Editing a nanobody against a bacterial nucleotidyltransferase domain protein

Target, a bacterial nucleotidyltransferase domain protein: MPIAKDKKDYVNKIMDEIVGSMRRIFGDDLRQVILFGSYARGEEEVYSDMDVMVLVNLRDAELCKYNNVLAEVMTDISVKYGVLPAIIDKNYEQFYHWLPVLPFYRNVKNEGIEFYAS

Starting nanobody, numbered sequentially along the chain: QVQLQESGGGLVQPGGSLRLSCAASGRTDDSYRAGWFRQAPGKGREFVASINWLAGVTDYTDSVKGRFTISRDNAKNTMYLQMNNLKPEDTATYYCARREDGGSRNRPEDYEHWGQGTQVTVSS

This is the structural model for those sequences.
């Protein structure tokens, strides 16, 4: 692997590509894309997942229809960049509704880095 | 720019079937939603069916569910509408349309590109 000038630049490049894919797939239903977990904290290791929360204006029951295309995005990113993306899609309003009471959602909000908001 | 051409319309008796095709030429971006709309005389264009080109997710207006099937062939840049058990109220000019992103709204104003239309007439 060539020496990167800045690991932050490498992560930002990957996230820009993920955001581009989410915008193509979801169009104006896309509300927010958040990097969280070890990559957001700068604590990632070789085996760390690149955790990405994708918030959309679709009900959770409808989101399962997108599982295959999201898996394709994760595979393409993994092959191209050698990372382990883990994309989690959720309904935007439900995420913010449960944010005050669910520790996982609070962690995403508190430590996450926002790469897209509409 | 993309150009859309419908085909497959015609005259059919109630209960019959037709298959509409919409060939796209020009820009061949896979990240969009494609759909069928129809317009009866004196009425506005109404949504019939749509498909998210990249994800394959479909949507249908209630009156055609179970009778019409939208599909696409990515290799041919062609969308289809299989229309079964046709009824007189299905009589209309059918338009294919494309919006430039995969968003889920299906109003005519959400779609930027339109074909010229093909007539479907269901008559006893």
């Amino acid at each position: 692997m060539p020496i990167a000038k800045d690991k932050k630049d490498y992560v930002n490049k990957i996230m820009d590509e993920i955001v581009g894919s989410m915008r193509r797939i979801f169009g104006d239903d896309l509300r927010q894309v958040i990097l969280f977990g070890s990559y957001a904290r700068g604590e990632e290791e070789v085996y760390s997942d690149m955790d990405v929360m994708v918030l959309v204006n679709l009900r959770d029951a409808e989101l399962c229809k997108y599982n295959n295309v999201l898996a394709e995005v994760m595979t393409d990113i993994s092959v191209k960049y050698g990372v382990l993306p883990a994309i989690i899609d959720k309904n935007y309003e439900q995420f913010y509704h449960w944010l005050p009471v669910l520790p996982f959602y609070r962690n995403v909000k508190n430590e996450g880095i926002e790469f897209y908001a509409s | 720019q993309v150009q859309l051409q419908e085909s497959g319309g015609g005259l059919v008796q109630p209960g019959g079937s037709l298959r509409l095709s919409c060939a796209a030429s020009g820009r061949t971006d896979d990240s969009y939603r494609a759909g069928w709309f129809r317009q009866a005389p004196g009425k506005g264009r109404e949504f019939v069916a749509s498909i998210n080109w990249l994800a394959g997710v479909t949507d249908y207006t209630d009156s055609v569910k179970g009778r019409f099937t939208i599909s696409r062939d990515n290799a041919k840049n062609t969308m289809y509408l299989q229309m079964n058990n046709l009824k007189p109220e299905d009589t209309a000019t059918y338009y294919c349309a494309r919006r430039e992103d995969g968003g889920s709204r299906n109003r005519p104003e959400d779609y930027e590109h339109w074909g010229q239309g093909t007539q479907v007439t269901v008559s006893s």

Every structure and binding outcome here was computed, and none was measured.

The first step was V57N, in the binder's CDR2, where valine lay against the target's helical Lys65 and Tyr66. Predicted affinity rose, and the variant became the template for further edits. Asn57 kept that packing and added a hydrogen bond to target Glu62, a plausible source of the gain, though neighboring contacts also shifted.

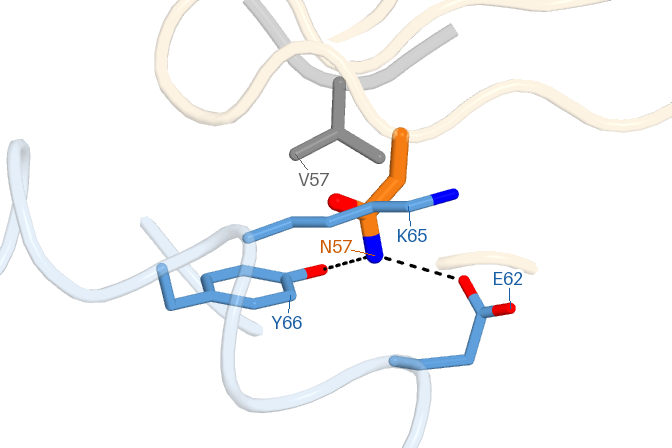
V57N beside target Glu62, Lys65 and Tyr66, with the old side chain gray, the new one orange and target residues blue. The close-ups each come from a single predicted structure, whose polar contacts are dashed; the text follows the consensus of the predictions, so the two can differ.

Next came Y32D/A55R/S104N. Binder Tyr32 had rested on target Arg24 and Ala55 on Tyr66, while Ser104 hydrogen-bonded to Asp29. The variant was predicted to bind far more weakly and could not be placed reliably on the target. With all three loops altered, no single edit could be blamed.

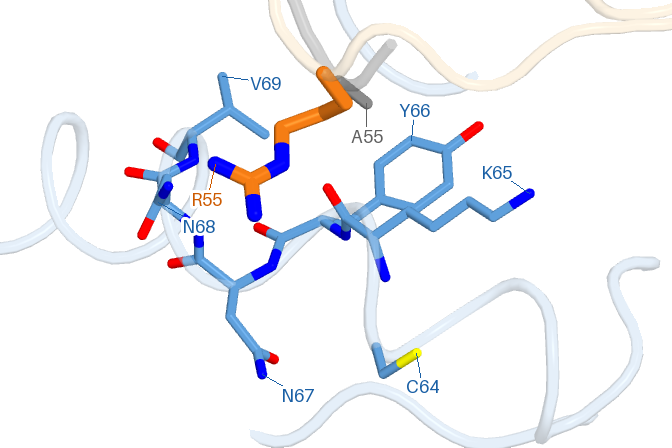
A55R overlaid on the template's pose, near target Lys65, Tyr66 and Val69.

N52V replaced a CDR2 asparagine that only grazed target Ile25 and Tyr66. Predicted affinity fell steeply, and no dependable complex emerged. Such faint contacts explain little, but in the starting design Asn52 had hydrogen-bonded to the backbone of target Ile25, which valine's side chain cannot do.

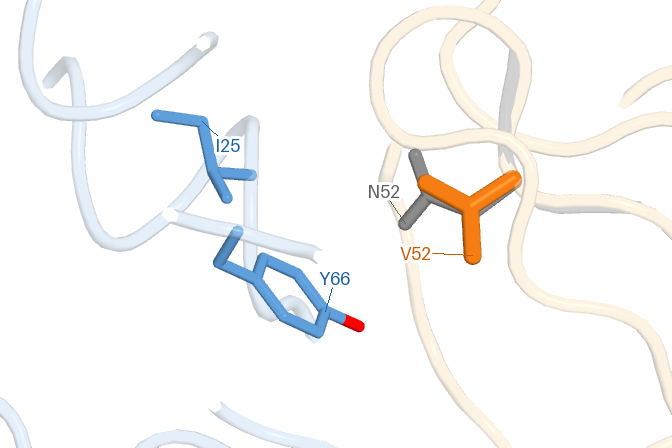
N52V overlaid on the template's pose, near target Ile25 and Tyr66.

S104N was then tried alone, at the CDR3 serine that bonded to target Asp29 through both backbone and side chain. It was expected to reduce affinity greatly, and the binding mode became uncertain. Asparagine is also polar, so the short reach of serine's hydroxyl probably mattered. This edit could by itself have accounted for the second step's loss.

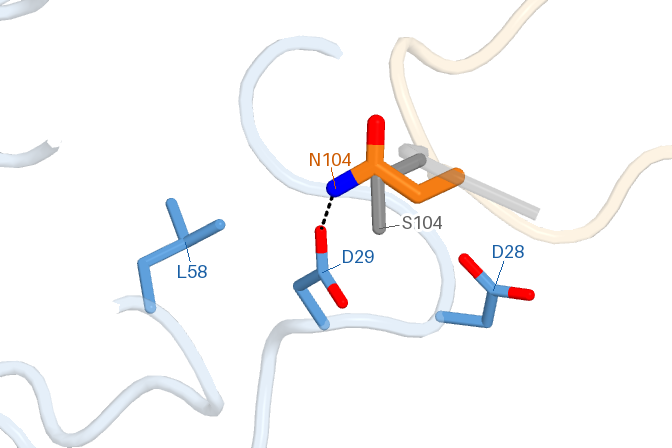
S104N near target Asp28, Asp29 and Leu58.

In S31G/N57V/R105S, binder Ser31 had no lasting contact, Asn57 held target Glu62, Lys65 and Tyr66, and Arg105 lay on Asp28 with a backbone hydrogen bond. The result was far inferior by the score, with no trustworthy pose. Removing a positive charge beside an acidic target loop was one possible cause.

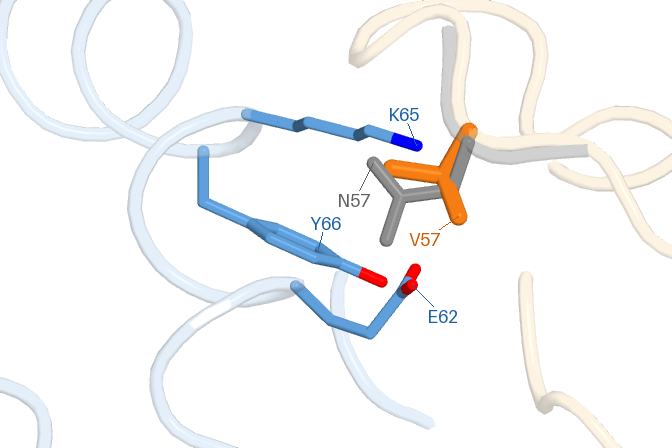
N57V overlaid on the template's pose, near target Glu62, Lys65 and Tyr66.

Y32T/N52D/G102R changed the binder's tyrosine on target Arg24, its asparagine near Ile25, and a CDR3 glycine whose backbone bonded to that of Arg24. Predicted affinity decreased sharply, leaving the orientation unresolved. A long cation beside target Arg24 might have been crowded and repelled, but the edits were not separated.

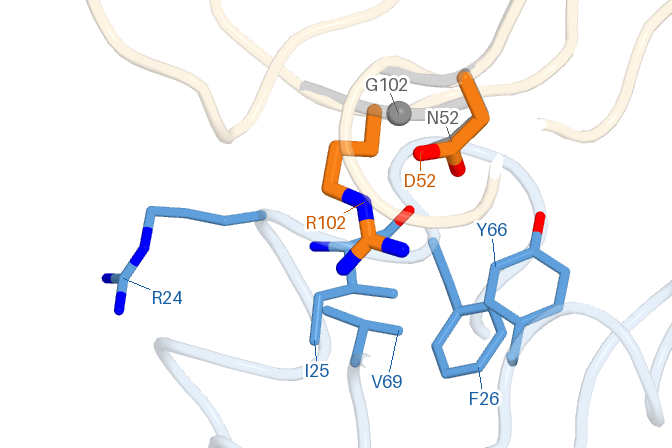
G102R and N52D overlaid on the template's pose, near target Arg24, Ile25 and Tyr66.

G103D altered a CDR3 glycine that skimmed the target from Ile25 to Asp29. The variant was predicted to bind much more weakly and had no settled placement. Aspartate likely brought unwelcome charge toward target Asp28 and Asp29, or the turn may have needed glycine's flexibility.

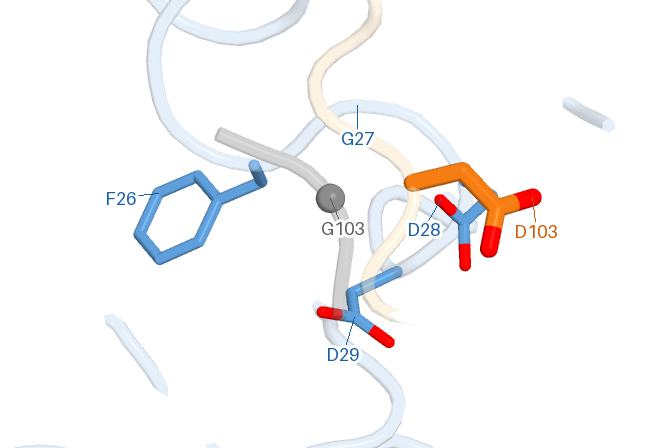
G103D overlaid on the template's pose, near target Phe26, Gly27, Asp28 and Asp29.

N57K/D101E/R105S followed. Binder Asn57 had sat by target Glu62, Lys65 and Tyr66, Asp101 against Arg24 and Gly27 near the like-charged Asp28, and Arg105 on Asp28. Predicted affinity fell a long way, and no credible pose remained. R105S had now appeared in two large losses, though never alone.

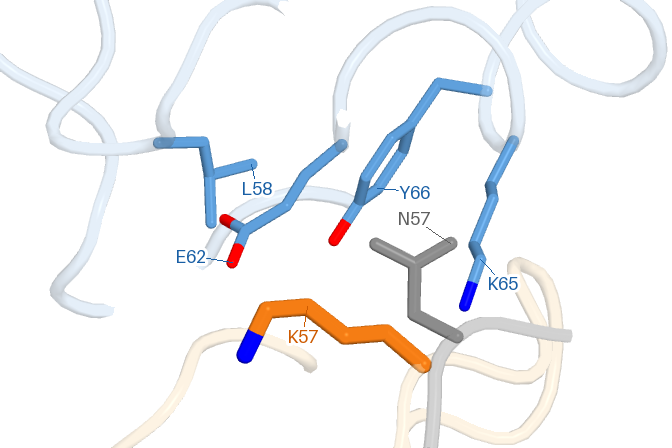
N57K near target Glu62, Lys65 and Tyr66.

R33K/N57R/R105F revisited Asn57 and Arg105, along with CDR1 Arg33, which brushed target Tyr66. This combination was far inferior by the score. Binder Lys33 made no stable contact, Arg57 bonded to target Tyr66 instead of Glu62, and Phe105 lay on Asp28. Binder Asp110 also came close to target Asp28, suggesting repulsion that Arg105 no longer offset.

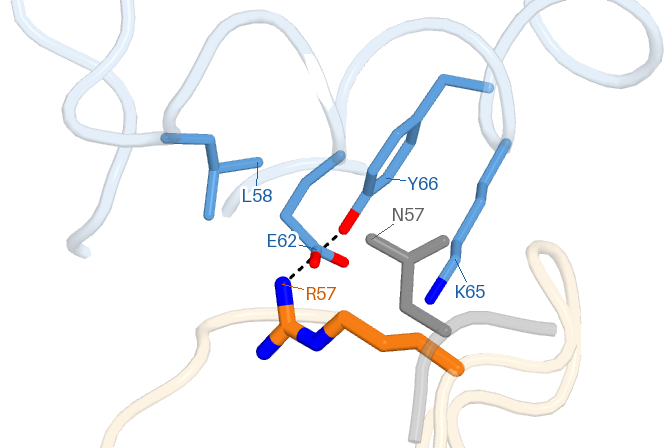
N57R near target Glu62, Lys65 and Tyr66.

S104Y offered a different hydroxyl in place of the serine bonded to target Asp29. It was expected to reduce affinity severely, and the complex was poorly defined. Like asparagine, tyrosine was probably too large to reproduce serine's close approach.

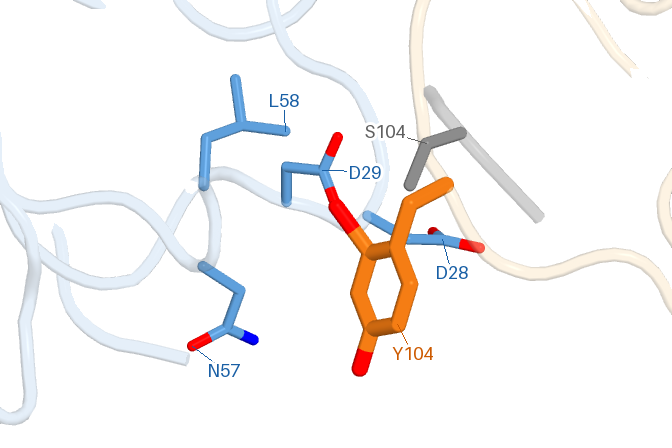
S104Y near target Asp28, Asp29 and Leu58.

Y32R exchanged the CDR1 ring that lay against target Arg24. Predicted affinity decreased. The new arginine sat near Arg24, apparently trading useful packing for repulsion between positive charges.

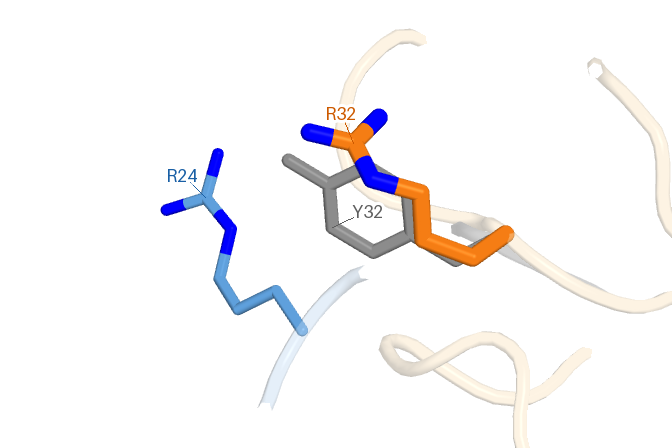
Y32R beside target Arg24.

R33Q/G103L/R105H changed binder Arg33 near target Tyr66, Gly103 along the Ile25 to Asp29 stretch, and Arg105 on Asp28. The variant was predicted to bind far more weakly, without a reliable pose. Bulk at 103 and diminished charge at 105 were both plausible causes.

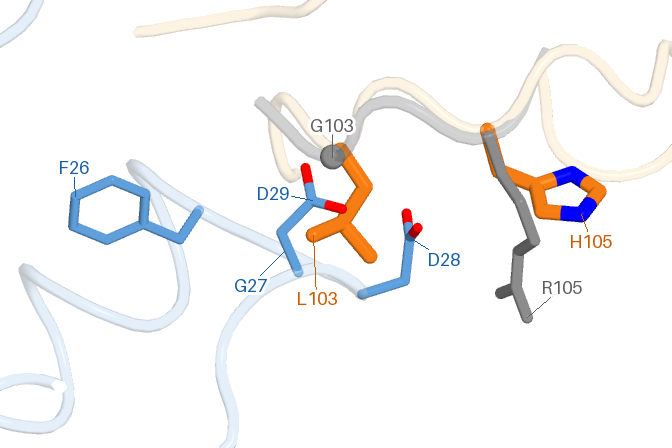
G103L and R105H overlaid on the template's pose, near target Gly27, Asp28 and Asp29.

R99K/G102S/Y111F lay wholly in CDR3. Binder Arg99 had formed a salt bridge with target Asp28, Gly102 had a backbone bond to Arg24, and Tyr111 had no persistent contact. Predicted affinity increased, and this became the template. Neither Lys99 nor Phe111 held the target, but Ser102 bonded to the backbone of Arg24, Ile25 and Gly27. Binder Leu54 settled onto target Arg24 and Ile25, and Ala55 onto Val69, while Asp101 and Arg105 gave up some contacts. A closer fit around the end of the target's helix may have outweighed the lost salt bridge, though no edit was isolated.

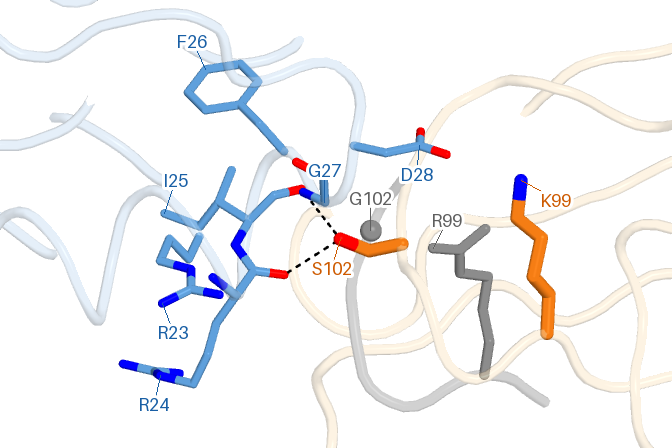
G102S and R99K near target Arg24, Ile25, Gly27 and Asp28.

N52F/L54D/G103R was made on this template, where binder Asn52 bonded to the backbone of target Ile25, Leu54 covered Arg24 and Ile25, and Gly103 skimmed Phe26 to Asp29. Predicted affinity fell heavily, and the placement was unreliable. The edits removed a hydrogen-bonding group, charged a nonpolar contact and enlarged the glycine, any of which could have mattered.

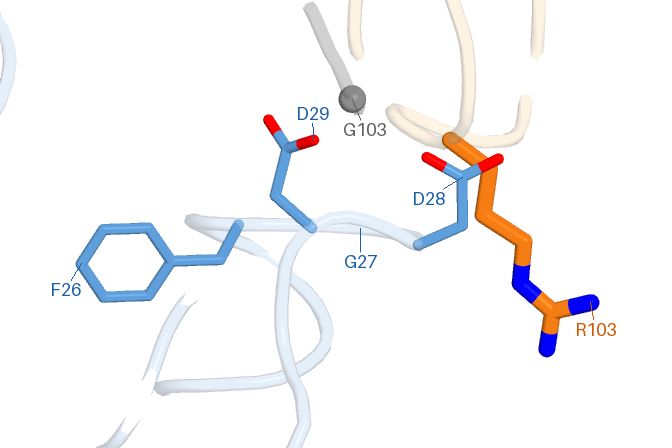
G103R overlaid on the template's pose, near target Phe26, Gly27, Asp28 and Asp29.

In N57V/D101Y/S102A, binder Asn57 had by now only packed on target Lys65 and Tyr66. Asp101 lay on Gly27 and Asp28, bonding to the latter's backbone, and Ser102 bonded to the backbone of Arg24, Ile25 and Gly27. The variant was far inferior by the score. Val57 kept the packing, but Ala102 made only glancing contact and Tyr101 merely leaned on target Asp28. Lost backbone hydrogen bonds at either position might have been responsible.

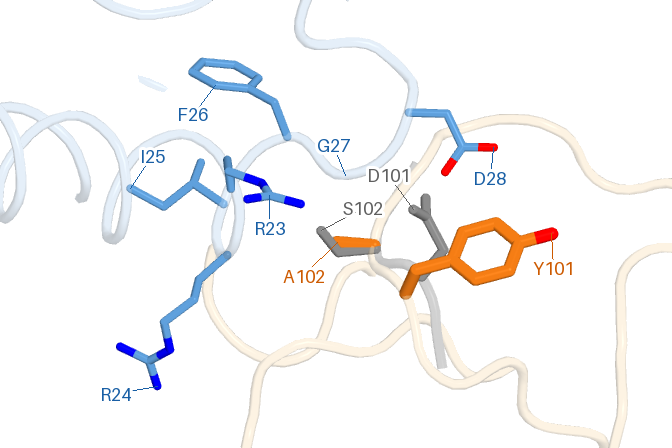
S102A and D101Y near target Arg24, Ile25, Gly27 and Asp28.

S31G/N57V/S102A repeated two of those edits, kept Asp101, and trimmed binder Ser31, which now rested on target Arg24. It was predicted to bind more tightly and became the template. Val57 and Ala102 behaved as before, and Gly31 scarcely reached Arg24, so the contacts did not explain the gain. The comparison did suggest that Ser102's hydroxyl was dispensable and that D101Y had driven the preceding loss, although the two variants also differed at 31.

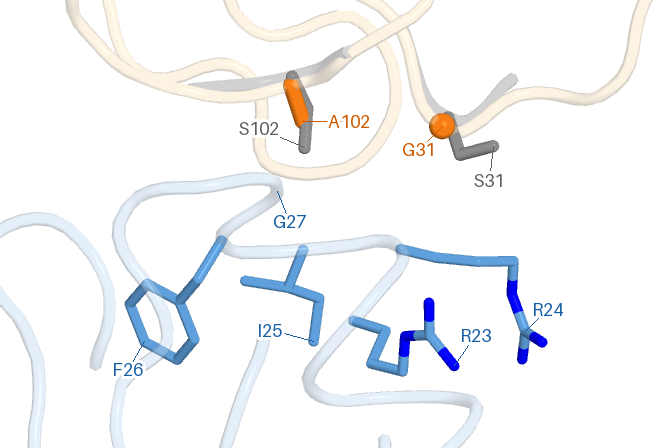
S102A and S31G near target Arg24, Ile25 and Gly27.

A55M lengthened the CDR2 alanine that nestled against target Tyr66 and Val69. Predicted affinity decreased greatly. Methionine reached Ile25 and kept Val69 but lost Tyr66, which suggested that this nonpolar site had room only for a small side chain.

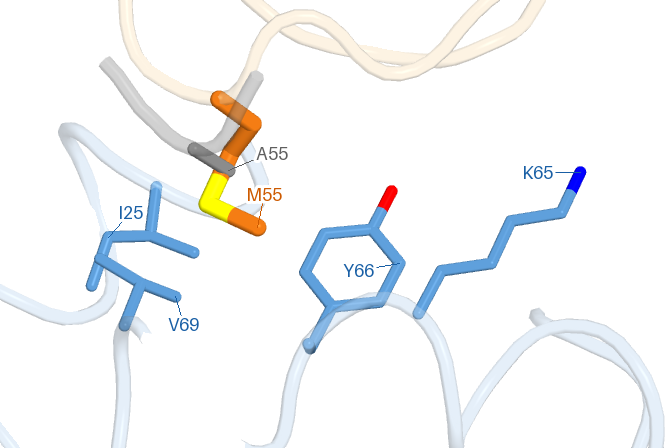
A55M among target Ile25, Lys65, Tyr66 and Val69.

G31A added a methyl group to the binder glycine at the edge of target Arg24. Predicted affinity was essentially unchanged, and the template was retained. Ala31 packed on Arg24, and the binder's own Asp29 formed a salt bridge with it, so extra contacts here brought no evident benefit.

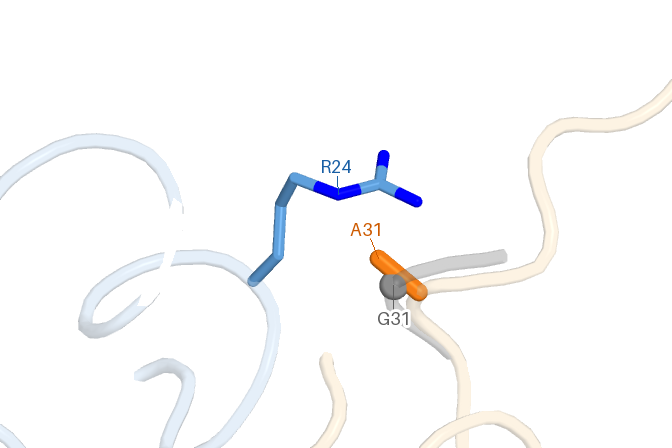
G31A beside target Arg24.

The best design was therefore the template from the S31G/N57V/S102A step. With position 57 back to valine, it differed from the start by S31G/R99K/G102A/Y111F. It was predicted to bind far more tightly than the start, through a confidently modelled interface.

Its sequence: QVQLQESGGGLVQPGGSLRLSCAASGRTDDGYRAGWFRQAPGKGREFVASINWLAGVTDYTDSVKGRFTISRDNAKNTMYLQMNNLKPEDTATYYCARKEDAGSRNRPEDFEHWGQGTQVTVSS

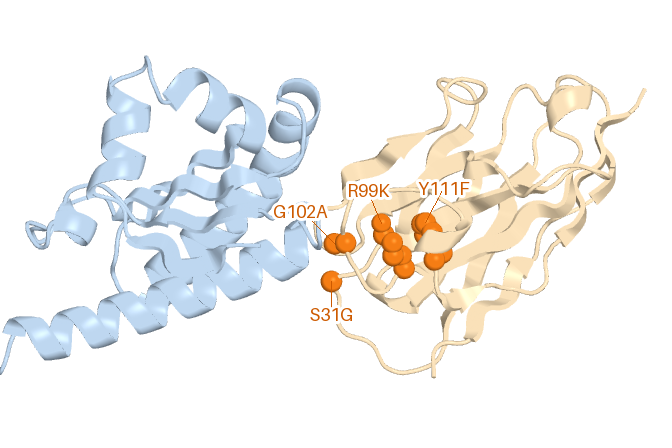
The final complex, with the target pale blue, the binder pale orange and side chains that differ from the start as orange spheres.

The predictions favor a binder whose CDR3 follows the target's Gly27 to Asp29 loop closely. That means serine at 104 to bond with target Asp29, glycine at 103, and a small alanine or serine at 102. They also favor Asp101, which bonds to the backbone of target Asp28 despite the like charge, and Arg105, which forms a salt bridge with it, though neither was edited alone. In CDR2 they favor Asn52 for the backbone of target Ile25, Leu54 over Arg24 and Ile25, a small Ala55 against Tyr66 and Val69, and valine or asparagine at 57 on Lys65 and Tyr66. In CDR1, Asp30 pairs with target Arg24, and position 31 accepts glycine or alanine. The predictions disfavor larger side chains at 55, 103 and 104, loss of the amide at 52, and a positive charge at 32 facing target Arg24.